The target was the sodium ion specific ATP synthase epsilon chain from Acetobacterium.

Target sequence: MAETFRLKIIAPTGVFFDDDIERVVIRGIEGELAILAEHTPLTTNVAIGTFNIIFADKKKKNGTLLGGIATINPRETIILTDAAEWPEEIDIKRAQEAKERALKRIHDDKFDTARARAALERAIARINSKENV

Starting minibinder sequence: SLEELIARISRLYVEFLERQKKAPNSPEQKALRREVVELMNQAAAATSSPARRRQIRRLAEIAEKFQ

Folding the sequences together gives this model.
Amino acid sequence: MAETFRLKIIAPTGVFFDDDIERVVIRGIEGELAILAEHTPLTTNVAIGTFNIIFADKKKKNGTLLGGIATINPRETIILTDAAEWPEEIDIKRAQEAKERALKRIHDDKFDTARARAALERAIARINSKENV
Amino acid sequence: SLEELIARISRLYVEFLERQKKAPNSPEQKALRREVVELMNQAAAATSSPARRRQIRRLAEIAEKFQ
């Protein structure tokens, strides 16, 4: 029997996700972080990227987290994120256009490189989340 | 600690959102909103990360505007 824990993903506008799950993979600062039931308490940053959920019945869901803070406890994980999106909410054409704009700005001395890189990361995460549907 | 403060904010914000659906203008909901916003401001002041500070302050602004 696979153990489950409660995952809550909270955006500024409301509760994005709230259910019992077996596992979630998110982007941490040093790479992917897999969270399962009975994880040692931890508070960590969530990098811009995709997340992948596995339910106890082995169904899967994925989406995009645009940064945040994860508060992990043995039976409950709460992610406060700047934004969370399901693949069907993502306009792929607009995300691809945002990627192209960010790429141009990274190579343009008139723009802040750090901001352009963050915008690129957001666009790539949205595109990747959409392609994994 | 900052970690403990963020954990408390996370739980209170979930409670705030749930109660907002049921009793958005009750005295208890107004008190909860004030507590959440105050803790968010404390966390923003305590963090050294400009990105995390902006994220927390954005959450505080949204919570203040909830009706």

All structures and binding effects described here were predicted by computation, not measured.

The first candidate carried Ser10Trp. In the starting binder, which served as the first parent, Ser10 of helix 1 hydrogen-bonded to target Thr71 and lay against Ile78. The mutation probably impaired binding, according to the prediction, and was dropped. The complex could not be modelled reliably, perhaps because the large indole ring had no room against the target's strands.

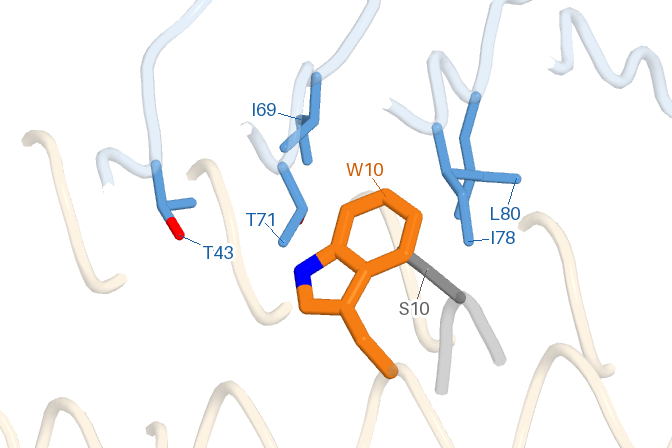
Ser10Trp, with the old side chain in gray, the new one in orange, and target Thr43, Ile69, Thr71, Ile78 and Leu80 in blue. In every panel, a dashed line is a polar contact in that particular model; only those that persist from model to model count as bonds in the text.

Ile6Arg+Arg52Leu altered two helices. Ile6 in helix 1 had rested on target Thr43, while Arg52 in helix 3 had hydrogen-bonded to target Asn45. Following these mutations, the complex was predicted to be less stable, and the parent was kept. No dependable binding geometry emerged, and this candidate alone could not show which mutation was responsible.

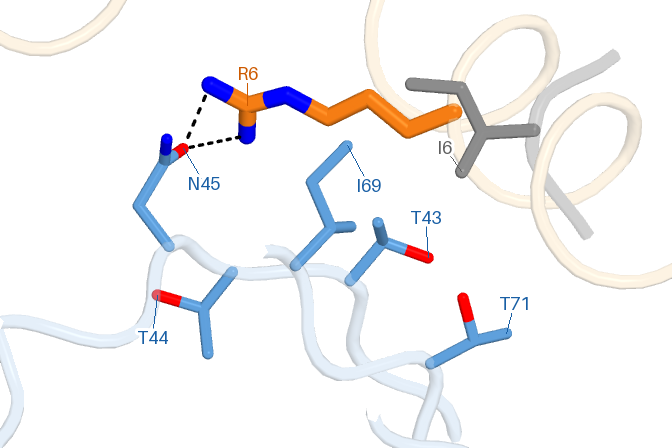
Ile6Arg beside target Thr43, Thr44, Asn45, Ile69 and Thr71.

Lys30Arg changed a helix 2 residue that had no lasting contact with the target. It was evaluated for its effect on binding, and the computed call was neutral, so Lys30 stayed. The arginine did not engage the target either, as seemed reasonable away from the interface. Contacts appeared elsewhere, from binder Tyr13 to target Pro12 and binder Phe66 to target Thr13, without evident benefit.

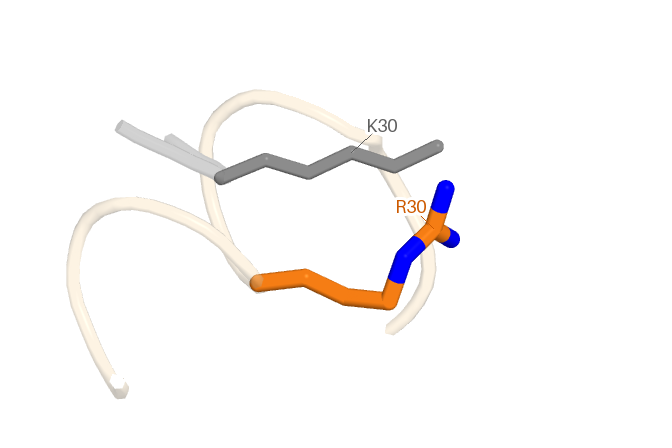
Lys30Arg, with no target residue near enough to be drawn.

Glu3Leu replaced a helix 1 glutamate that touched target Thr43 and hydrogen-bonded to its backbone. With this mutation, the complex was expected to be about as stable as before, and the parent remained. The hydrogen bond may have been dispensable, although the candidate's placement was too uncertain to explain the result.

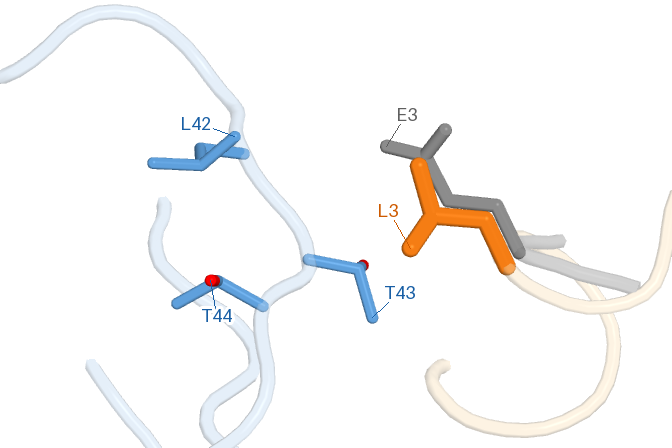
Glu3Leu, overlaid on the parent's pose, near target Leu42, Thr43 and Thr44.

Ile6Ala shortened the side chain that leaned on target Thr43. Judged against the parent, it conferred diminished predicted binding and was set aside. No trustworthy model of the complex resulted, but a lone methyl group probably buried too little surface to stand in for isoleucine.

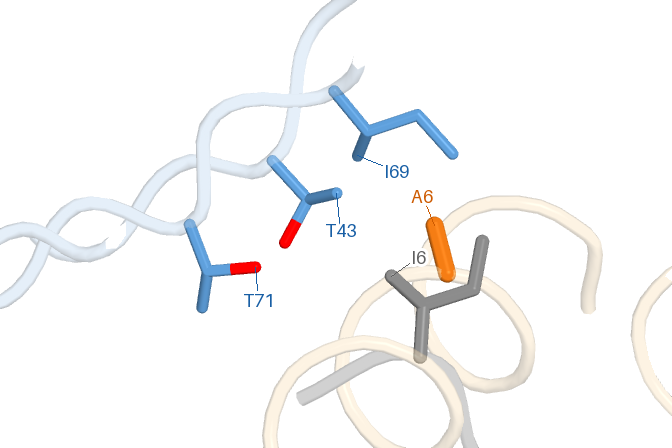
Ile6Ala facing target Thr43, Ile69 and Thr71.

Ala45Gly+Gln55Arg combined a helix 2 position lacking steady target contact with a helix 3 glutamine that lay against target Gly68. Following these mutations, the binder was predicted to bind about as tightly as the parent, and neither was kept. Arg55 preserved the Gly68 contact and hydrogen-bonded to the backbone of target Val46, while binder Leu59 and Ile62 reached target Asp82. Any gain may have been offset by the cost of desolvating arginine or placing glycine in a helix.

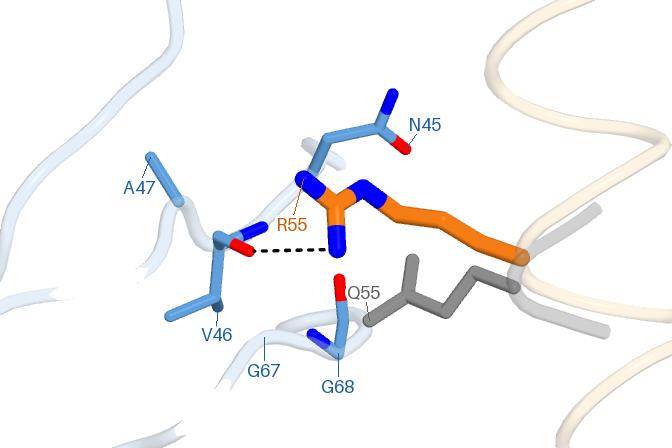
Gln55Arg, with the parent overlaid on the new pose, near target Asn45, Val46 and Gly68.

Ser10Phe exchanged the hydroxyl that bonded to target Thr71, next to Ile78, for an aromatic ring. The modelling indicated that it probably impaired binding, so serine stayed. As with tryptophan, the binder found no convincing position, suggesting that a bulky ring did not fit here.

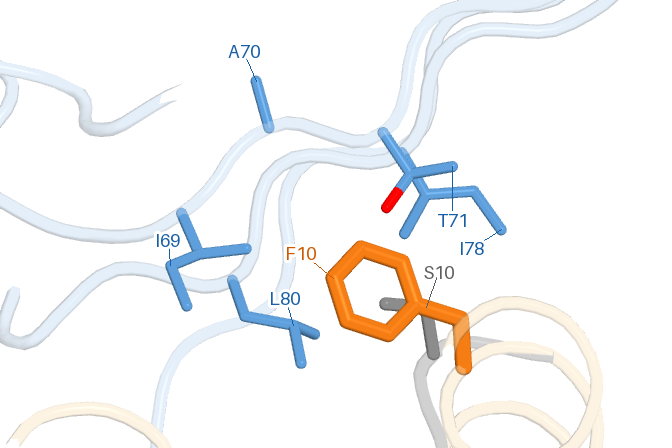
Ser10Phe opposite target Ile69, Thr71, Ile78 and Leu80.

Ile6Leu moved the branch point of the side chain touching target Thr43. Afterward, the modelled complex was about equally stable, and the parent was retained. Leu6 still met Thr43 and also reached target Ile69. Taken with the alanine result, this suggested that nonpolar bulk mattered more here than exact shape.

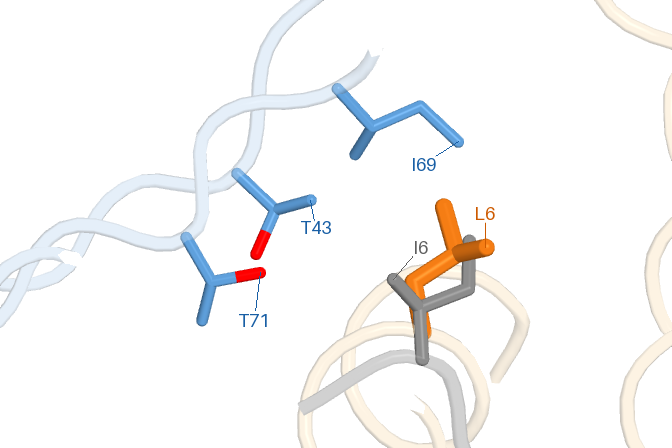
Ile6Leu alongside target Thr43, Ile69 and Thr71.

Tyr13Arg replaced a helix 1 tyrosine that covered target Ile10 and hydrogen-bonded to the backbone of Pro12. Its predicted effect on binding was judged unfavorable, and it was dropped. New contacts could not be assigned with confidence. A flexible, charged side chain was probably a poor substitute for a ring on this nonpolar patch.

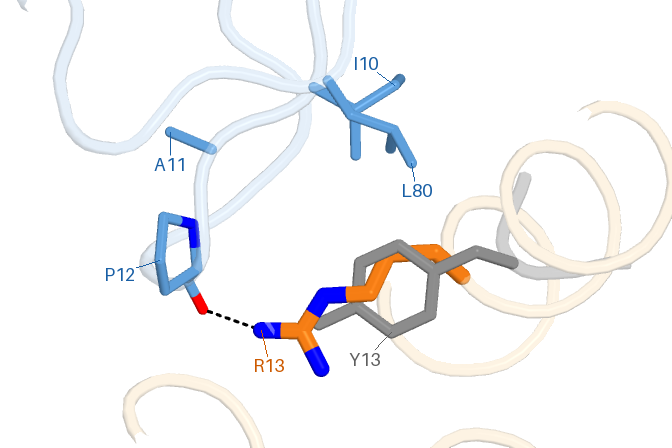
Tyr13Arg near target Ile10, Ala11, Pro12 and Leu80.

Ser10Val+Leu17Ile changed two helix 1 residues: the serine contacting target Thr71 and Ile78, and a leucine lying over target Gly14. With both mutations, the complex was expected to be far more stable, and this candidate became the parent. Val10 gave up the hydrogen bond but nestled against target Thr71, Ile78 and Leu80, while Ile17 spanned target Ile10, Pro12 and Gly14. Binder Tyr13 also reached target Leu80, and binder Glu3 gained a hydrogen bond to target Thr43. Compact, branched side chains probably matched this largely hydrophobic surface better, though neither mutation could be credited separately.

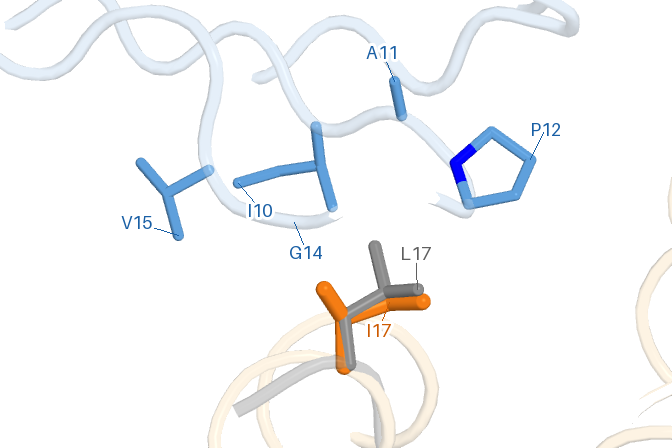
Leu17Ile, with the earlier binder overlaid on the new pose, near target Ile10, Pro12 and Gly14.

Ile6Thr+Lys21Tyr was made on this new parent, in which Ile6 contacted target Thr43 and Lys21, farther along helix 1, only grazed target Thr13. Against the parent, the pair conferred greatly diminished predicted binding and was discarded. Thr6 still touched Thr43, Tyr21 met target Gly14 and hydrogen-bonded to the Thr13 backbone, and binder Arg52 bonded to target Asn45. These contacts did not explain the loss. Reduced nonpolar bulk at position 6 was a possible cause, but the mutations were not separated.

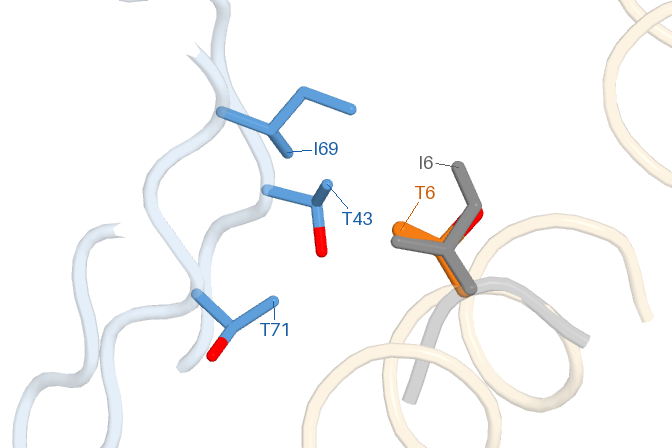
Ile6Thr next to target Thr43, Ile69 and Thr71.

Val10His replaced the valine seated among target Thr71, Ile78 and Leu80. Following this mutation, the binder was predicted to bind far less tightly, so valine was kept. No reliable bound arrangement was found. Histidine, larger and more polar, probably crowded the site, in keeping with the other rings tried there.

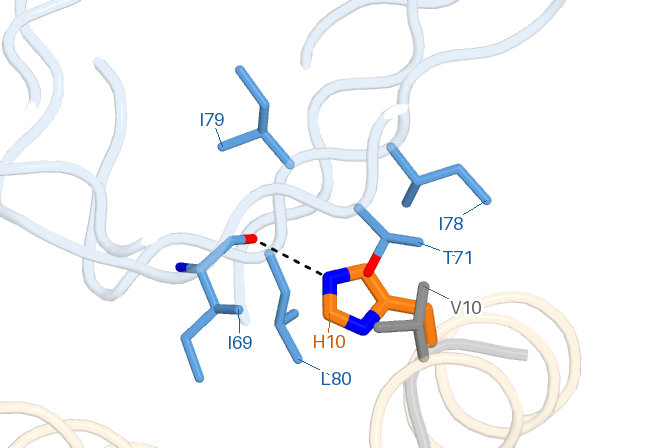
Val10His facing target Ile69, Thr71, Ile78 and Leu80.

Arg52Leu was next tried alone. In the parent, Arg52 hydrogen-bonded to the backbone of target Thr43 and lay along Asn45. By prediction, the mutation probably improved binding, and it was carried forward into a new parent. Leu52 settled against target Ile69, while binder Glu3 lost a hydrogen bond to Thr43. Covering a hydrophobic strand residue was apparently worth more than polar contacts that had to compete with water.

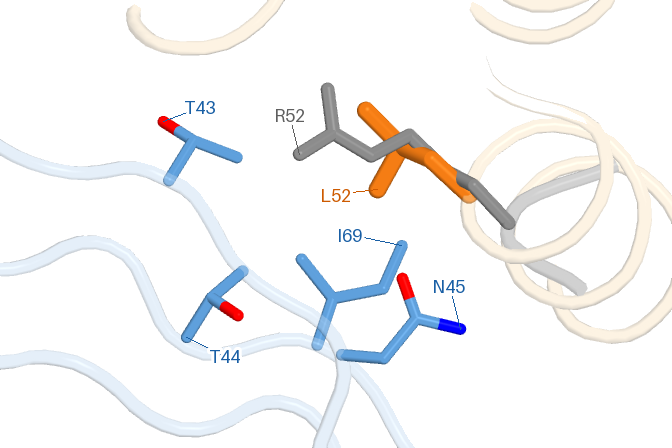
Arg52Leu beside target Thr43, Thr44, Asn45 and Ile69.

Glu18Arg reversed the charge of a helix 1 residue that just brushed target Val15. Following the swap, the computed complex was about equally stable, and Glu18 stayed. Arg18 formed a salt bridge with target Asp18 but also approached the positive target Lys8, so attraction and repulsion may have cancelled.

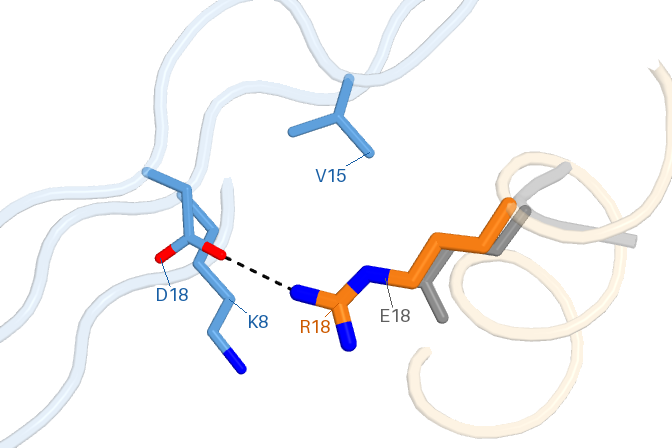
Glu18Arg near target Lys8, Val15 and Asp18.

Ala7Glu added a charge at a helix 1 position with no persistent target contact. When its effect on binding was computed, the call was neutral, and it was not adopted. Glu7 only skimmed target Asn73 and probably remained mostly in water, where it had little to contribute.

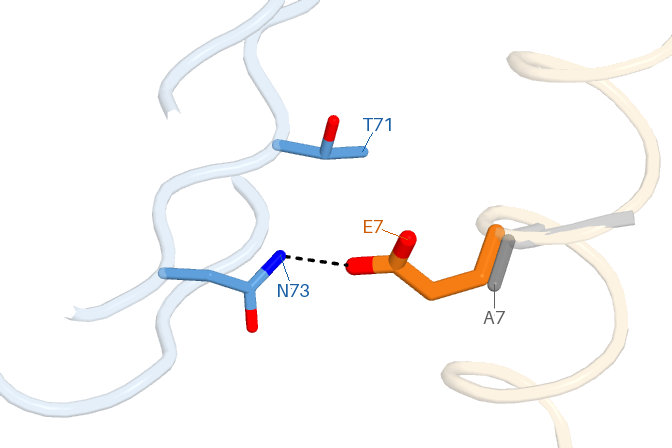
Ala7Glu with target Thr71 and Asn73.

Ile6Arg, now on its own, replaced the isoleucine resting on target Thr43. Once the binder acquired it, the complex was expected to be far less stable, and the parent stood. The binder could not be placed with any certainty, plausibly because a long, charged side chain was costly to bury there. Since Arg52Leu alone had helped, Ile6Arg was the likelier cause of their earlier joint loss, although the parents differed.

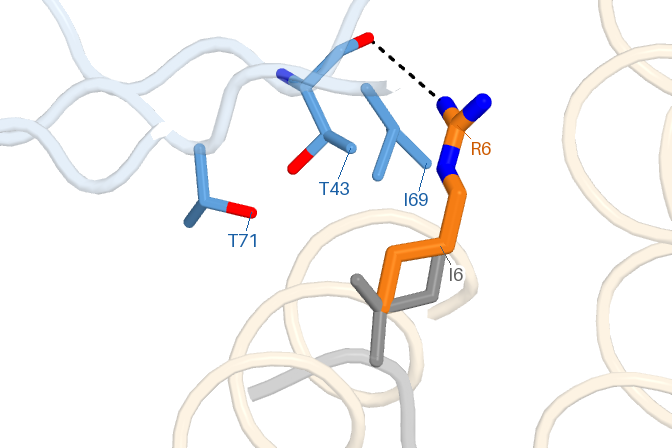
Ile6Arg opposite target Thr43, Ile69 and Thr71.

Leu52Ser put a small polar residue in place of the leucine covering target Ile69. Relative to the parent, it conferred much weaker predicted binding and was rejected. Ser52 had no stable contact with the target. Binder Tyr13 also lost touch with target Ile10, and binder Gln55 lost its hydrogen bond to the backbone of target Gly68. The leucine therefore seemed to help seat the wider interface.

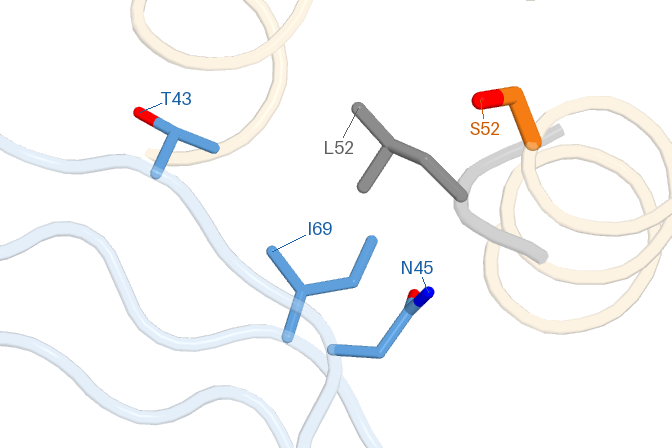
Leu52Ser near target Thr43, Asn45 and Ile69.

Phe66Leu altered a loop residue near the binder's C terminus that leaned on target Pro12. Following this mutation, the binder was predicted to bind more tightly, and the change was kept. Leu66 touched the same proline, so the contacts left the gain unexplained. The smaller side chain may simply have fitted the target's loop more easily.

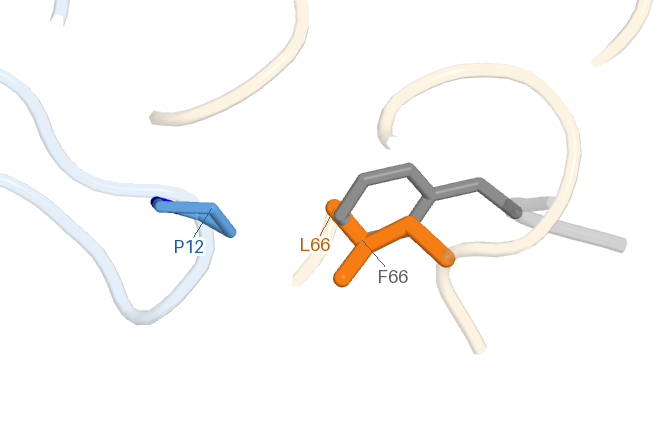
Phe66Leu beside target Pro12.

The best design in the series was Ser10Val+Leu17Ile+Arg52Leu+Phe66Leu. It was predicted to bind far better than the starting binder, and its interface was modelled with confidence.

Its sequence: SLEELIARIVRLYVEFIERQKKAPNSPEQKALRREVVELMNQAAAATSSPALRRQIRRLAEIAEKLQ

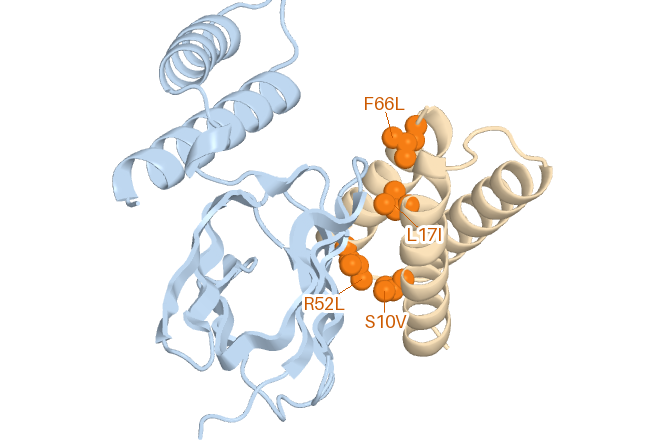
The whole final complex, with the target in pale blue, the binder in pale orange, and the side chains that differ from the start as orange spheres.

For this target, the predictions favored a mostly aliphatic binder face formed by helices 1 and 3. On helix 1, that meant isoleucine or leucine at position 6 against target Thr43, a compact valine at 10 against target Thr71 and Ile78, and, introduced with that valine, isoleucine at 17 across target Ile10, Pro12 and Gly14. Between them, binder Tyr13 covered target Ile10 and Leu80. Leucine was preferred both at position 52, over target Ile69, and at loop position 66, against target Pro12.

Other binder residues completed the modelled interface, though none was varied alone. Val14 met target Ile10, Leu59 met target Ile69 and Leu80, and Ile62 met target Pro12 and Asp82. Polar links ran from the backbone at positions 51 and 52 to target Asn45, from Gln55 to the backbone of target Gly68, and from Arg58 to target Asp82 as a salt bridge.

The predictions disfavored rings at binder position 10, arginine at 6 or 13, and shrinking the hydrophobic side chains to alanine at 6 or serine at 52. Changing charges at the rim, at positions 3, 7 and 18, made little difference. The computed gains came with nonpolar side chains of moderate size on the target's strands and the loop around its Pro12.